# A nanobody against the POU-specific domain, side chain by side chain

The target was the POU-specific domain of POU domain, class 5, transcription factor 1, from Macaca mulatta.

Target sequence: DIKALQKELEQFAKLLKQKRITLGYTQADVGLTLGVLFGKVFSQTTICRFEALQLSFKNMCKLRPLLQKWVEEAD

Starting nanobody, numbered sequentially along the chain: QLQLVESGGGLVQAGGSMRLSCAASGSIDKYIMGWHRQAPGKQRELVAAIMRRFTRYDDSVKGRFTISRDNTKNTVYLQMNSLKVEDTAVYYCARYSYTGPDTPYWGQGTQVTVSS

Computed backbone of the complex, before any changes:
Amino acid sequence: DIKALQKELEQFAKLLKQKRITLGYTQADVGLTLGVLFGKVFSQTTICRFEALQLSFKNMCKLRPLLQKWVEEAD
Amino acid sequence: QLQLVESGGGLVQAGGSMRLSCAASGSIDKYIMGWHRQAPGKQRELVAAIMRRFTRYDDSVKGRFTISRDNTKNTVYLQMNSLKVEDTAVYYCARYSYTGPDTPYWGQGTQVTVSS
């Protein structure tokens, strides 16, 4: 169960990275646009660590729904 | 030094429309740009913000106002439809610093007055 959730997070992080690169967004740009969507800017470092799965599990799970919304809205 | 110049304000009857423009002396592409307003005796409040394709609106203006940008002209727009008397305020353009605690750059403001 935890292993399945970890694999889900890995797959989502790859999707996010591919989507932002394809659309021409830097990690910093993503952090700024989350500020527009949700009222809180996230640093380039935070987005970088999310994509590398280097945030705590708790923080990965907290950010995932915000970044999911980003992926949905970016088109 | 960055300058933001708002234009397009004036007097309009309730139910009417108006478009504000904010011309920037430098690039706006990689920045959050915003429109704020300040009614007499009130604090300045966010109306709308934009970063590339992403937008956010205050609940009081959703569906009536549209923020947009033209990066080739370094210009941000606020299309205001179905105007109400409570929309009366000085409207300010802002460019936010990308890196946190810096104060936004503000324009001089443009007055919008909605009469009933």
């Amino acid at each position: 169960d935890i292993k399945a959730l970890q694999k889900e997070l890995e797959q989502f992080a790859k999707l996010l990275k591919q989507k932002r690169i394809t659309l021409g967004y830097t990690q910093a740009d993503v952090g700024l646009t989350l500020g527009v969507l949700f009222g809180k800017v996230f640093s380039q470092t935070t987005i970088c660590r999310f994509e590398a799965l280097q945030l705590s599990f708790k923080n990965m799970c907290k950010l995932r729904p915000l970044l999911q919304k980003w992926v949905e809205e970016a088109d | 030094q960055l300058q933001l110049v708002e234009s397009g304000g004036g007097l309009v009857q309730a139910g009417g429309s108006m478009r504000l423009s904010c011309a920037a002396s430098g690039s706006i592409d990689k920045y959050i740009m915003g429109w704020h307003r300040q009614a007499p005796g009130k604090q300045r409040e966010l109306v709308a913000a934009i970063m590339r394709r992403f937008t956010r609106y205050d609940d009081s203006v959703k569906g009536r106002f549209t923020i947009s940008r033209d990066n080739t002209k370094n210009t941000v727009y606020l299309q205001m439809n179905s105007l109400k008397v409570e929309d009366t305020a000085v409207y300010y353009c802002a460019r936010y610093s990308y890196t946190g605690p810096d104060t936004p750059y503000w324009g001089q403001g443009t007055q919008v007055t909605v009469s009933s």

All structures and changes in binding described here were computed predictions, not laboratory measurements.

## Around the target's Leu32 and Thr33

The first step changed the binder's methionine 51 to asparagine and phenylalanine 54 to tyrosine, both in the CDR2 loop. Met51 had rested on target Asp29, Leu32 and Thr33, while Phe54 sat among target Tyr25, Thr33, Val36, Leu37, Trp70, Glu73 and Ala74. With both changes, predicted binding appeared greatly diminished, so the starting design remained the reference, the best so far. No reliable pose emerged. Adding polar groups to a largely hydrophobic patch was probably costly, though neither change could be blamed individually.

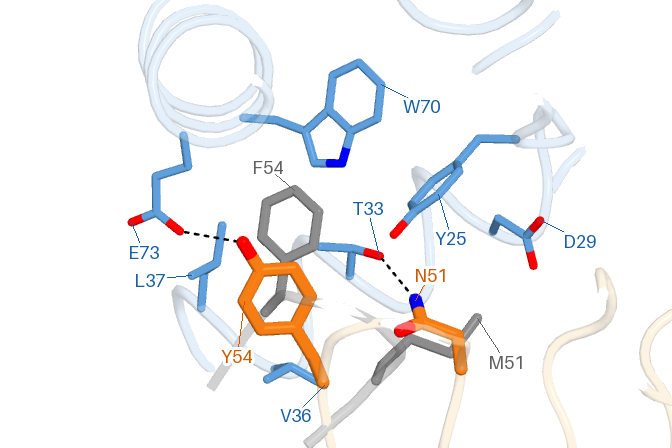
Methionine 51 to asparagine and phenylalanine 54 to tyrosine, with old side chains gray, new ones orange, and target residues including Tyr25, Thr33 and Trp70 blue. The close-ups each come from a single predicted structure, whose polar contacts are dashed; the text counts only contacts that most of the models share.

Next, the binder's CDR3 tyrosine 98, which lay against target Leu32, was changed to asparagine. Modelled in complex with the target, this variant seemed a stronger binder, and it became the reference. Asn98 still touched Leu32, so the ring was apparently unnecessary, but the contacts did not explain the gain.

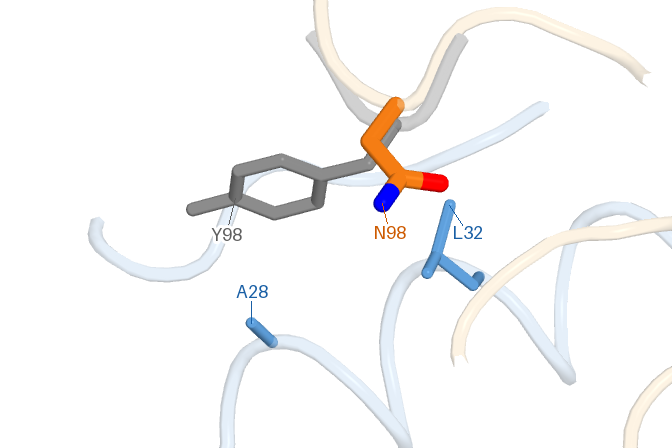
Tyrosine 98 to asparagine, beside target Ala28 and Leu32.

Methionine 51 to glutamate altered the binder residue lying across target Asp29, Leu32 and Thr33. This design was predicted to bind far more weakly than the reference. It could not be placed with confidence, plausibly because a negative charge next to Asp29 would be both repelled and hard to bury.

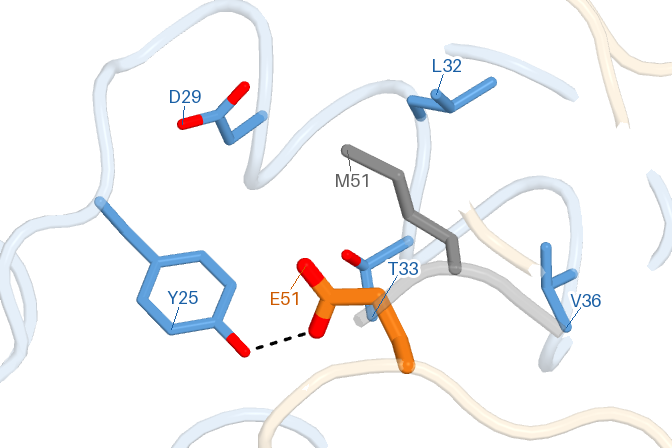
Methionine 51 to glutamate, with target Asp29, Leu32 and Thr33.

In CDR1, isoleucine 32 to phenylalanine replaced a binder side chain that touched the target's Leu32 and Val36. With this change built in, the target was expected to find the nanobody a much looser partner. The modelling gave no dependable pose, and a rigid ring may have fitted poorly where the compact isoleucine had sat.

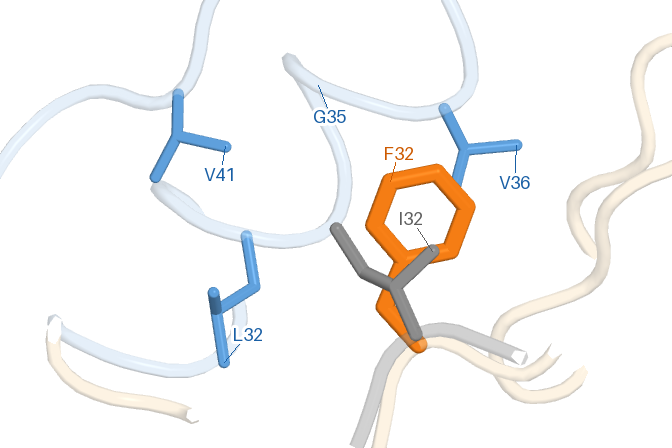
The binder's isoleucine 32 to phenylalanine, near target Leu32, Val36 and Val41.

## The CDR2 arginines and their neighbours

The binder's arginine 56, which leaned on target Val36, was changed to tryptophan. In the presence of tryptophan, computed binding fell sharply. The pose shifted, and Trp56 met target Leu37 and Glu73 instead. Binder Ile32 reached target Thr33, and binder Met51 and Arg53 gained backbone hydrogen bonds to target Tyr25. However, Met51 left target Leu32 and Thr33, and binder Lys30 lost its salt bridge to target Asp29. Accommodating the bulky ring seemed to cost more than it returned.

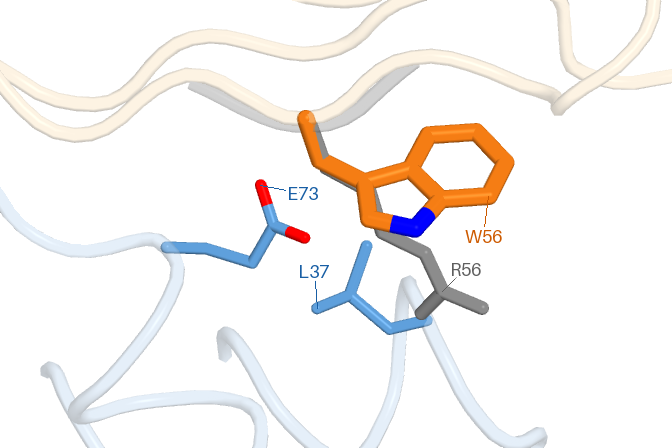
Arginine 56 to tryptophan, with target Leu37 and Glu73 and the old binder laid onto the new pose.

Arginine 53 to phenylalanine came next. The binder's arginine had hydrogen-bonded to the backbone of target Ala74 and Asp75 and rested against Asp75. The modelled variant looked a far weaker binder and had no trustworthy pose. A phenylalanine side chain cannot donate hydrogen bonds, which probably made it a poor match for this acidic end of the target.

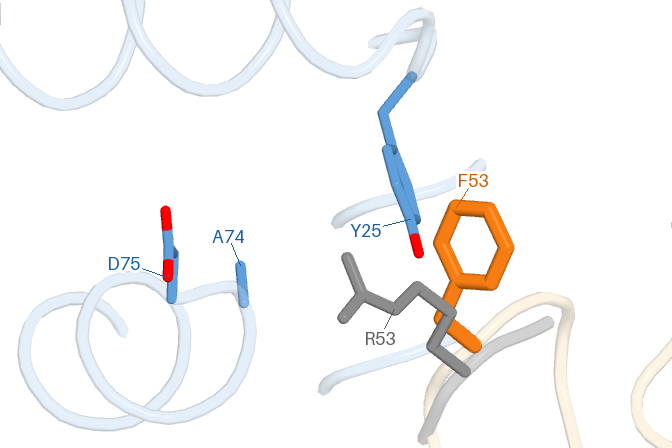
Arginine 53 to phenylalanine, with target Tyr25, Ala74 and Asp75.

Another step changed the binder's arginine 56 to tyrosine, at the contact with target Val36. This nanobody was predicted to bind much less strongly than the reference. Its position on the target was uncertain, but the result suggested that a ring, even with a hydroxyl, was no substitute for a flexible, positively charged chain.

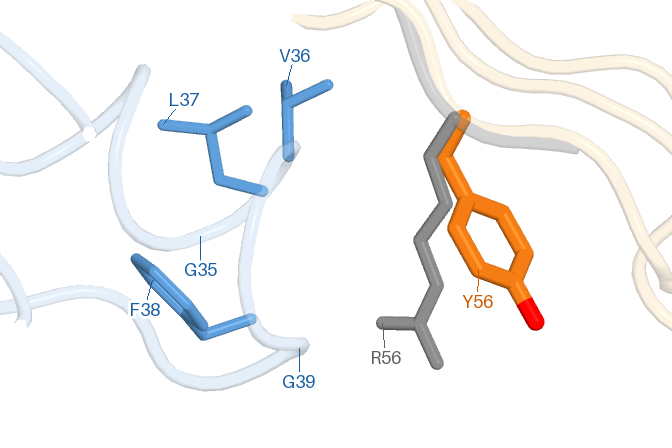
Arginine 56 to tyrosine, laid onto the earlier design's pose near target Gly35, Val36 and Leu37.

Two binder changes then came together: isoleucine 32 to tyrosine and arginine 52 to methionine. Ile32 had touched target Leu32 and Val36. Arg52 had hydrogen-bonded to the backbone of target Leu23 and Gly24, lain against Tyr25 and formed a salt bridge with Asp29. The pair made for a far looser predicted partner. Tyr32 kept only Val36, while Met52 touched Tyr25 and Asp29 without the hydrogen bonds or salt bridge. Losses at either position could have explained the drop.

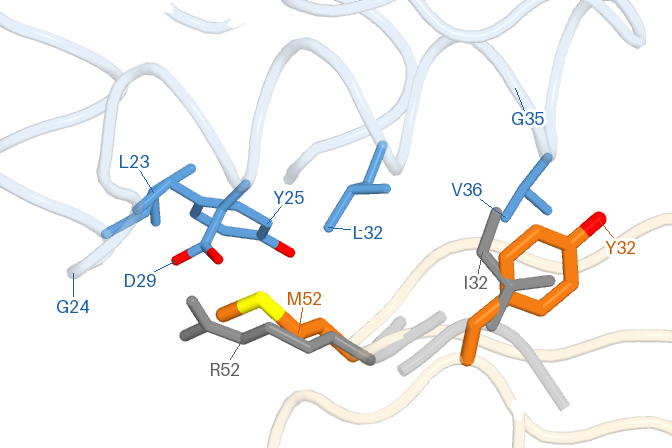
Isoleucine 32 to tyrosine and arginine 52 to methionine, with target Gly24, Tyr25, Asp29, Leu32 and Val36.

Arginine 56 to leucine put a branched hydrocarbon where the binder met target Val36. With leucine present, predicted binding appeared greatly reduced, and no convincing complex formed. Leucine ordinarily pairs well with valine, so the arginine probably supplied more than hydrophobic contact, perhaps reach or charge.

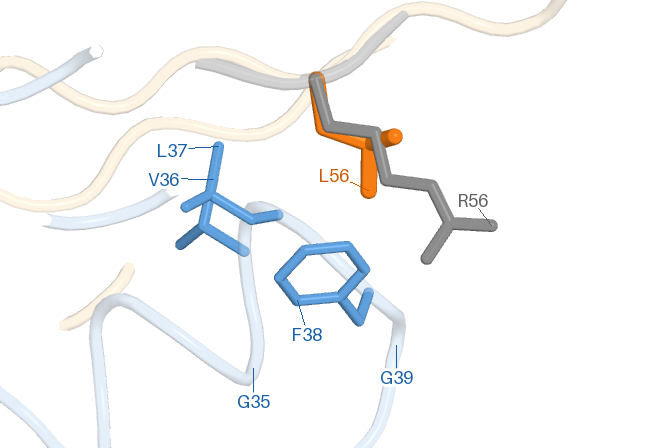
Arginine 56 to leucine, laid onto the earlier design's pose beside target Val36, Leu37 and Phe38.

Arginine 56 to glutamate reversed the binder's charge at that same contact with target Val36. Modelled with the target, this variant seemed a much weaker binder. It lacked a reliable pose, possibly because a carboxylate was unwelcome near the backbone carbonyls at the end of the target's helix.

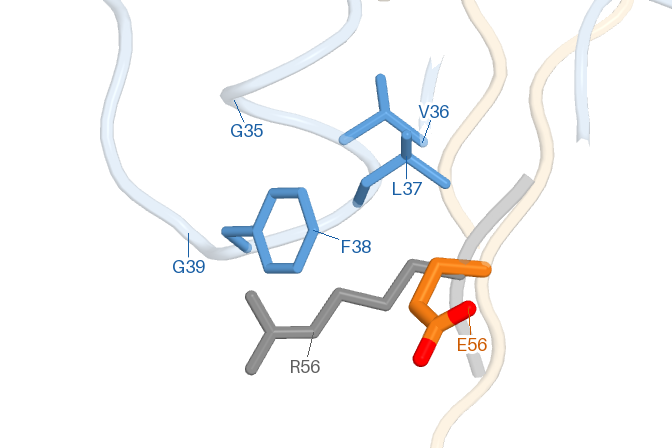
Arginine 56 to glutamate, with the target stretch from Gly35 to Gly39.

The binder's arginine 52 was then changed to proline, replacing the side chain that engaged target Leu23, Gly24, Tyr25 and Asp29. The computed binding was far weaker than the reference's, with no clear placement. Proline offers neither the charge nor the hydrogen bond donors, and its constrained backbone may also have distorted CDR2.

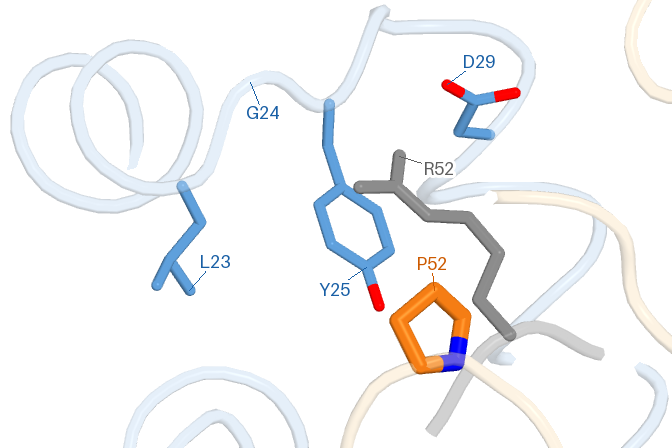
Arginine 52 to proline, with target Leu23, Gly24, Tyr25 and Asp29.

Isoleucine 32 to threonine was paired with arginine 52 to alanine. The former binder residue had covered target Leu32 and Val36, and the latter Leu23, Gly24, Tyr25 and Asp29. With both built in, the target was expected to hold the nanobody much more loosely. No pose was dependable. Reduced hydrophobic packing and missing polar bonds were both plausible causes, and this step could not separate them.

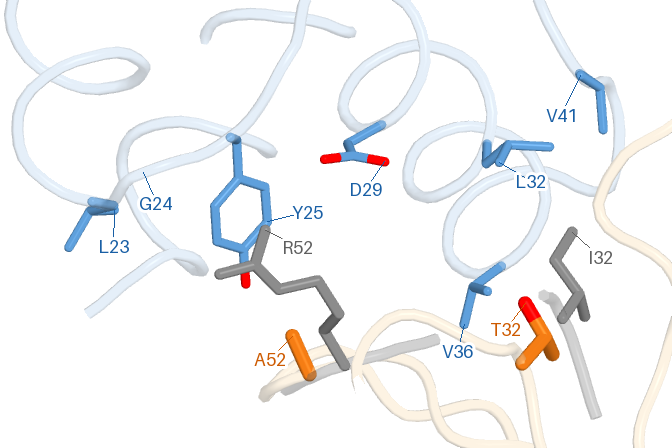
Isoleucine 32 to threonine and arginine 52 to alanine, with target Gly24, Asp29, Leu32 and Val36.

## CDR3 and the binder's Phe54

In the binder's CDR3, proline 101 was changed to alanine and proline 104 to aspartate. Neither proline had made consistent contact with the target. In the presence of these changes, predicted binding appeared enhanced, and both joined Asn98 in the reference. The new residues made no lasting contact either, but binder Arg56 gained a hydrogen bond to the backbone of target Val36. The benefit may have been indirect, through loop shape or flexibility, and could not be assigned to one change.

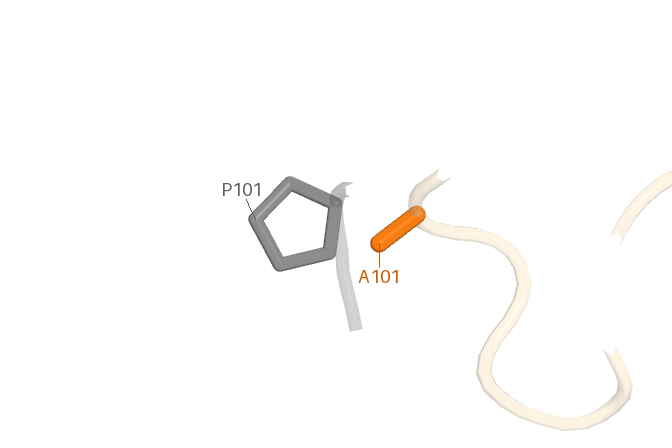
Proline 101 to alanine, with no target residue close enough to be drawn.

Phenylalanine 54 to methionine removed the binder ring nestled among target Tyr25, Thr33, Val36, Leu37, Trp70, Glu73 and Ala74. In the modelled complex, this variant was seemingly a far weaker binder. Met54 kept those neighbours except Tyr25, and binder Arg56 lost its hydrogen bond to Val36. Hydrophobicity alone was apparently insufficient, with a flat ring probably filling the space better than a flexible chain.

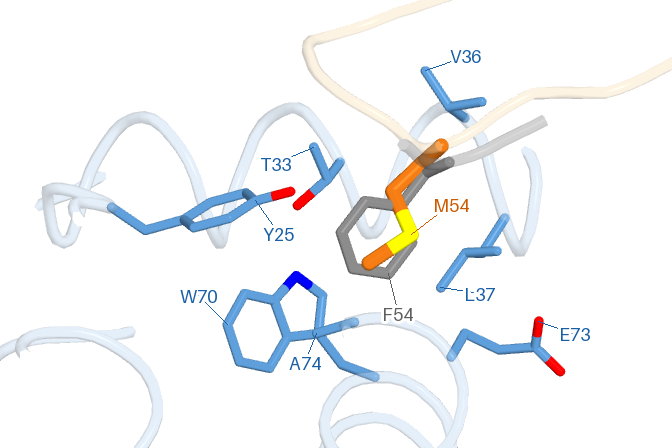
Phenylalanine 54 to methionine, among target Tyr25, Thr33, Leu37 and Trp70.

The binder's threonine 99, which only grazed target Leu32 and Val41, was changed to isoleucine. This design was predicted to bind more weakly than the reference. Ile99 brushed only Val41, while binder Arg53 and Arg56 lost their hydrogen bonds to the backbone of target Ala74 and Val36, respectively. The larger, nonpolar side chain may have nudged the nanobody enough to disturb CDR2.

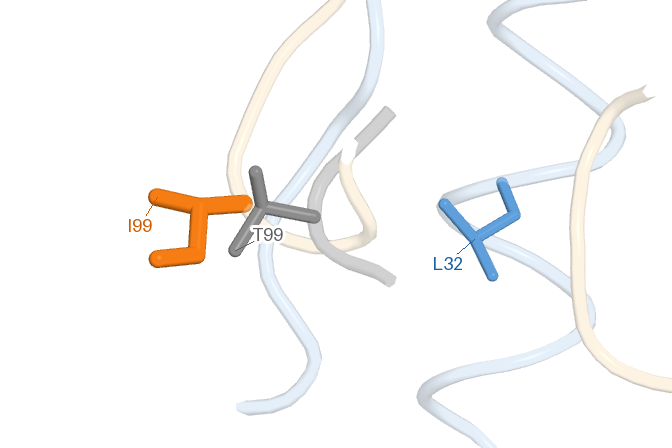
Threonine 99 to isoleucine, beside target Leu32.

## CDR1 and the edge of CDR2

Lysine 30 to arginine kept the positive charge on a binder residue that formed a salt bridge with target Asp29. With arginine in place, the target was expected to find the nanobody a tighter partner, and this became the reference. Arg30 retained the bridge, pressed against Asp29 and hydrogen-bonded to the backbone of target Gly24. Its broader charged head probably helped by engaging both sites, even though binder Arg52 lost its own bridge to Asp29 and binder Arg56 its hydrogen bond to target Val36.

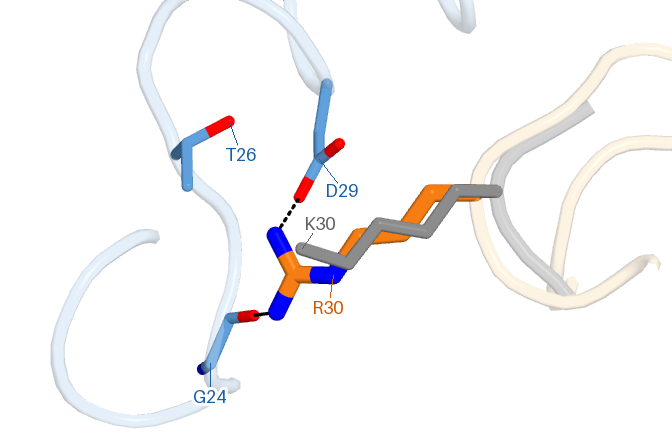
Lysine 30 to arginine, with target Gly24, Thr26 and Asp29.

Threonine 55 to valine was combined with arginine 56 to tyrosine. The binder's Thr55 had skimmed target Val36, while Arg56 lay against it. With these changes, computed binding appeared diminished. Both new residues only grazed Val36, so losing the arginine's packing was a plausible cause. The drop was milder than for tyrosine alone, but the reference had also changed, so valine could not be credited.

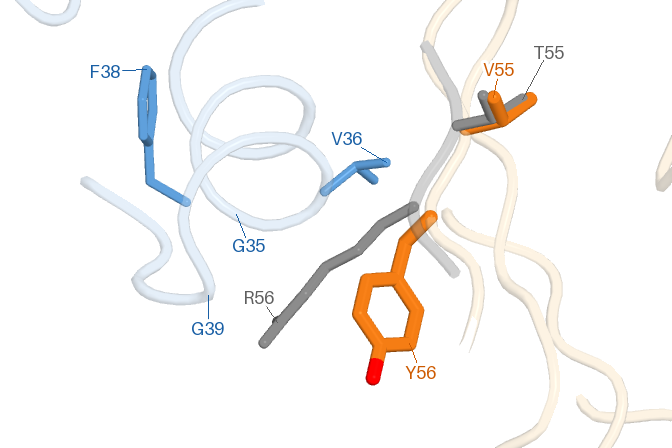
Threonine 55 to valine and arginine 56 to tyrosine, near target Gly35, Val36 and Phe38.

Isoleucine 32 to arginine brought a charge to the binder's contact with target Leu32 and Val36. The modelled variant seemed about equal as a binder, and the reference kept isoleucine. Arg32 held both contacts and reached target Val41, while binder Asn98 regained a contact with target Leu32. Arginine's flexible hydrocarbon stem probably stood in for isoleucine, but the added contacts brought no clear benefit.

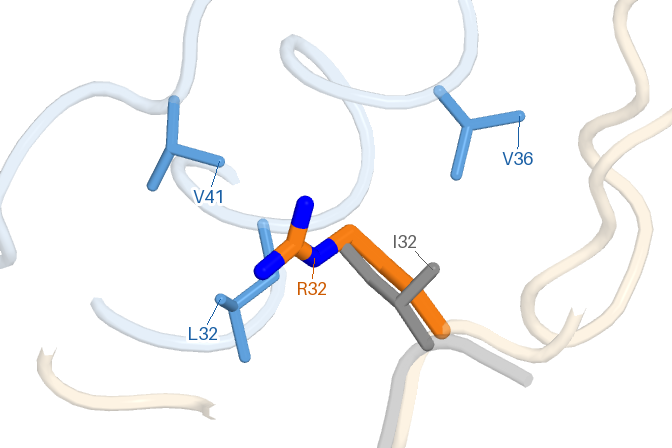
The binder's isoleucine 32 to arginine, with target Leu32, Val36 and Val41.

## The interface as a whole

The best design carried lysine 30 to arginine, tyrosine 98 to asparagine, proline 101 to alanine and proline 104 to aspartate. It ranked far above the start in predicted binding, with a confidently modelled interface.

Final sequence: QLQLVESGGGLVQAGGSMRLSCAASGSIDRYIMGWHRQAPGKQRELVAAIMRRFTRYDDSVKGRFTISRDNTKNTVYLQMNSLKVEDTAVYYCARYSNTGADTDYWGQGTQVTVSS

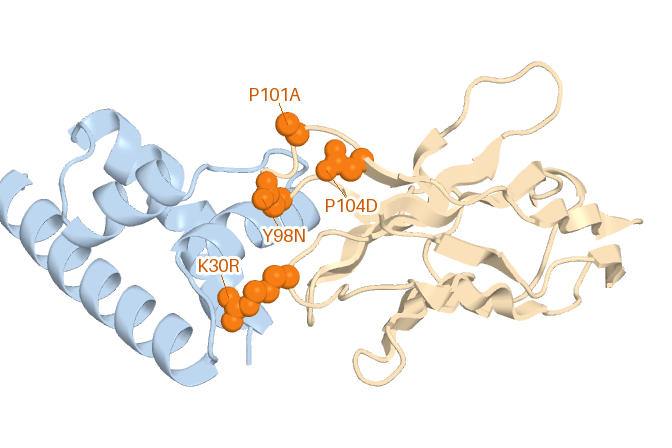
The whole final complex, with the target pale blue, the binder pale orange and side chains that differ from the start as orange spheres.

The predictions favored a hydrophobic centre on the binder: phenylalanine at 54 between the target's Leu37 and Trp70 helices, methionine at 51 over target Leu32 and Thr33, and isoleucine at 32 against target Leu32 and Val36, where arginine served about as well. Around that centre they favored arginines, at 30 for target Asp29 and Gly24, at 52 for Gly24 and Tyr25, and at 56 beside Val36. Arginine also outperformed phenylalanine at binder position 53, although it was not among the final contacts. In CDR3, they preferred Asn98, Thr99 and the combination of Ala101 and Asp104.

The binder changes to avoid, by these predictions, were a negative charge at 51, phenylalanine at 32, proline at 52, methionine in place of the ring at 54, and aromatic, aliphatic or acidic replacements for Arg56.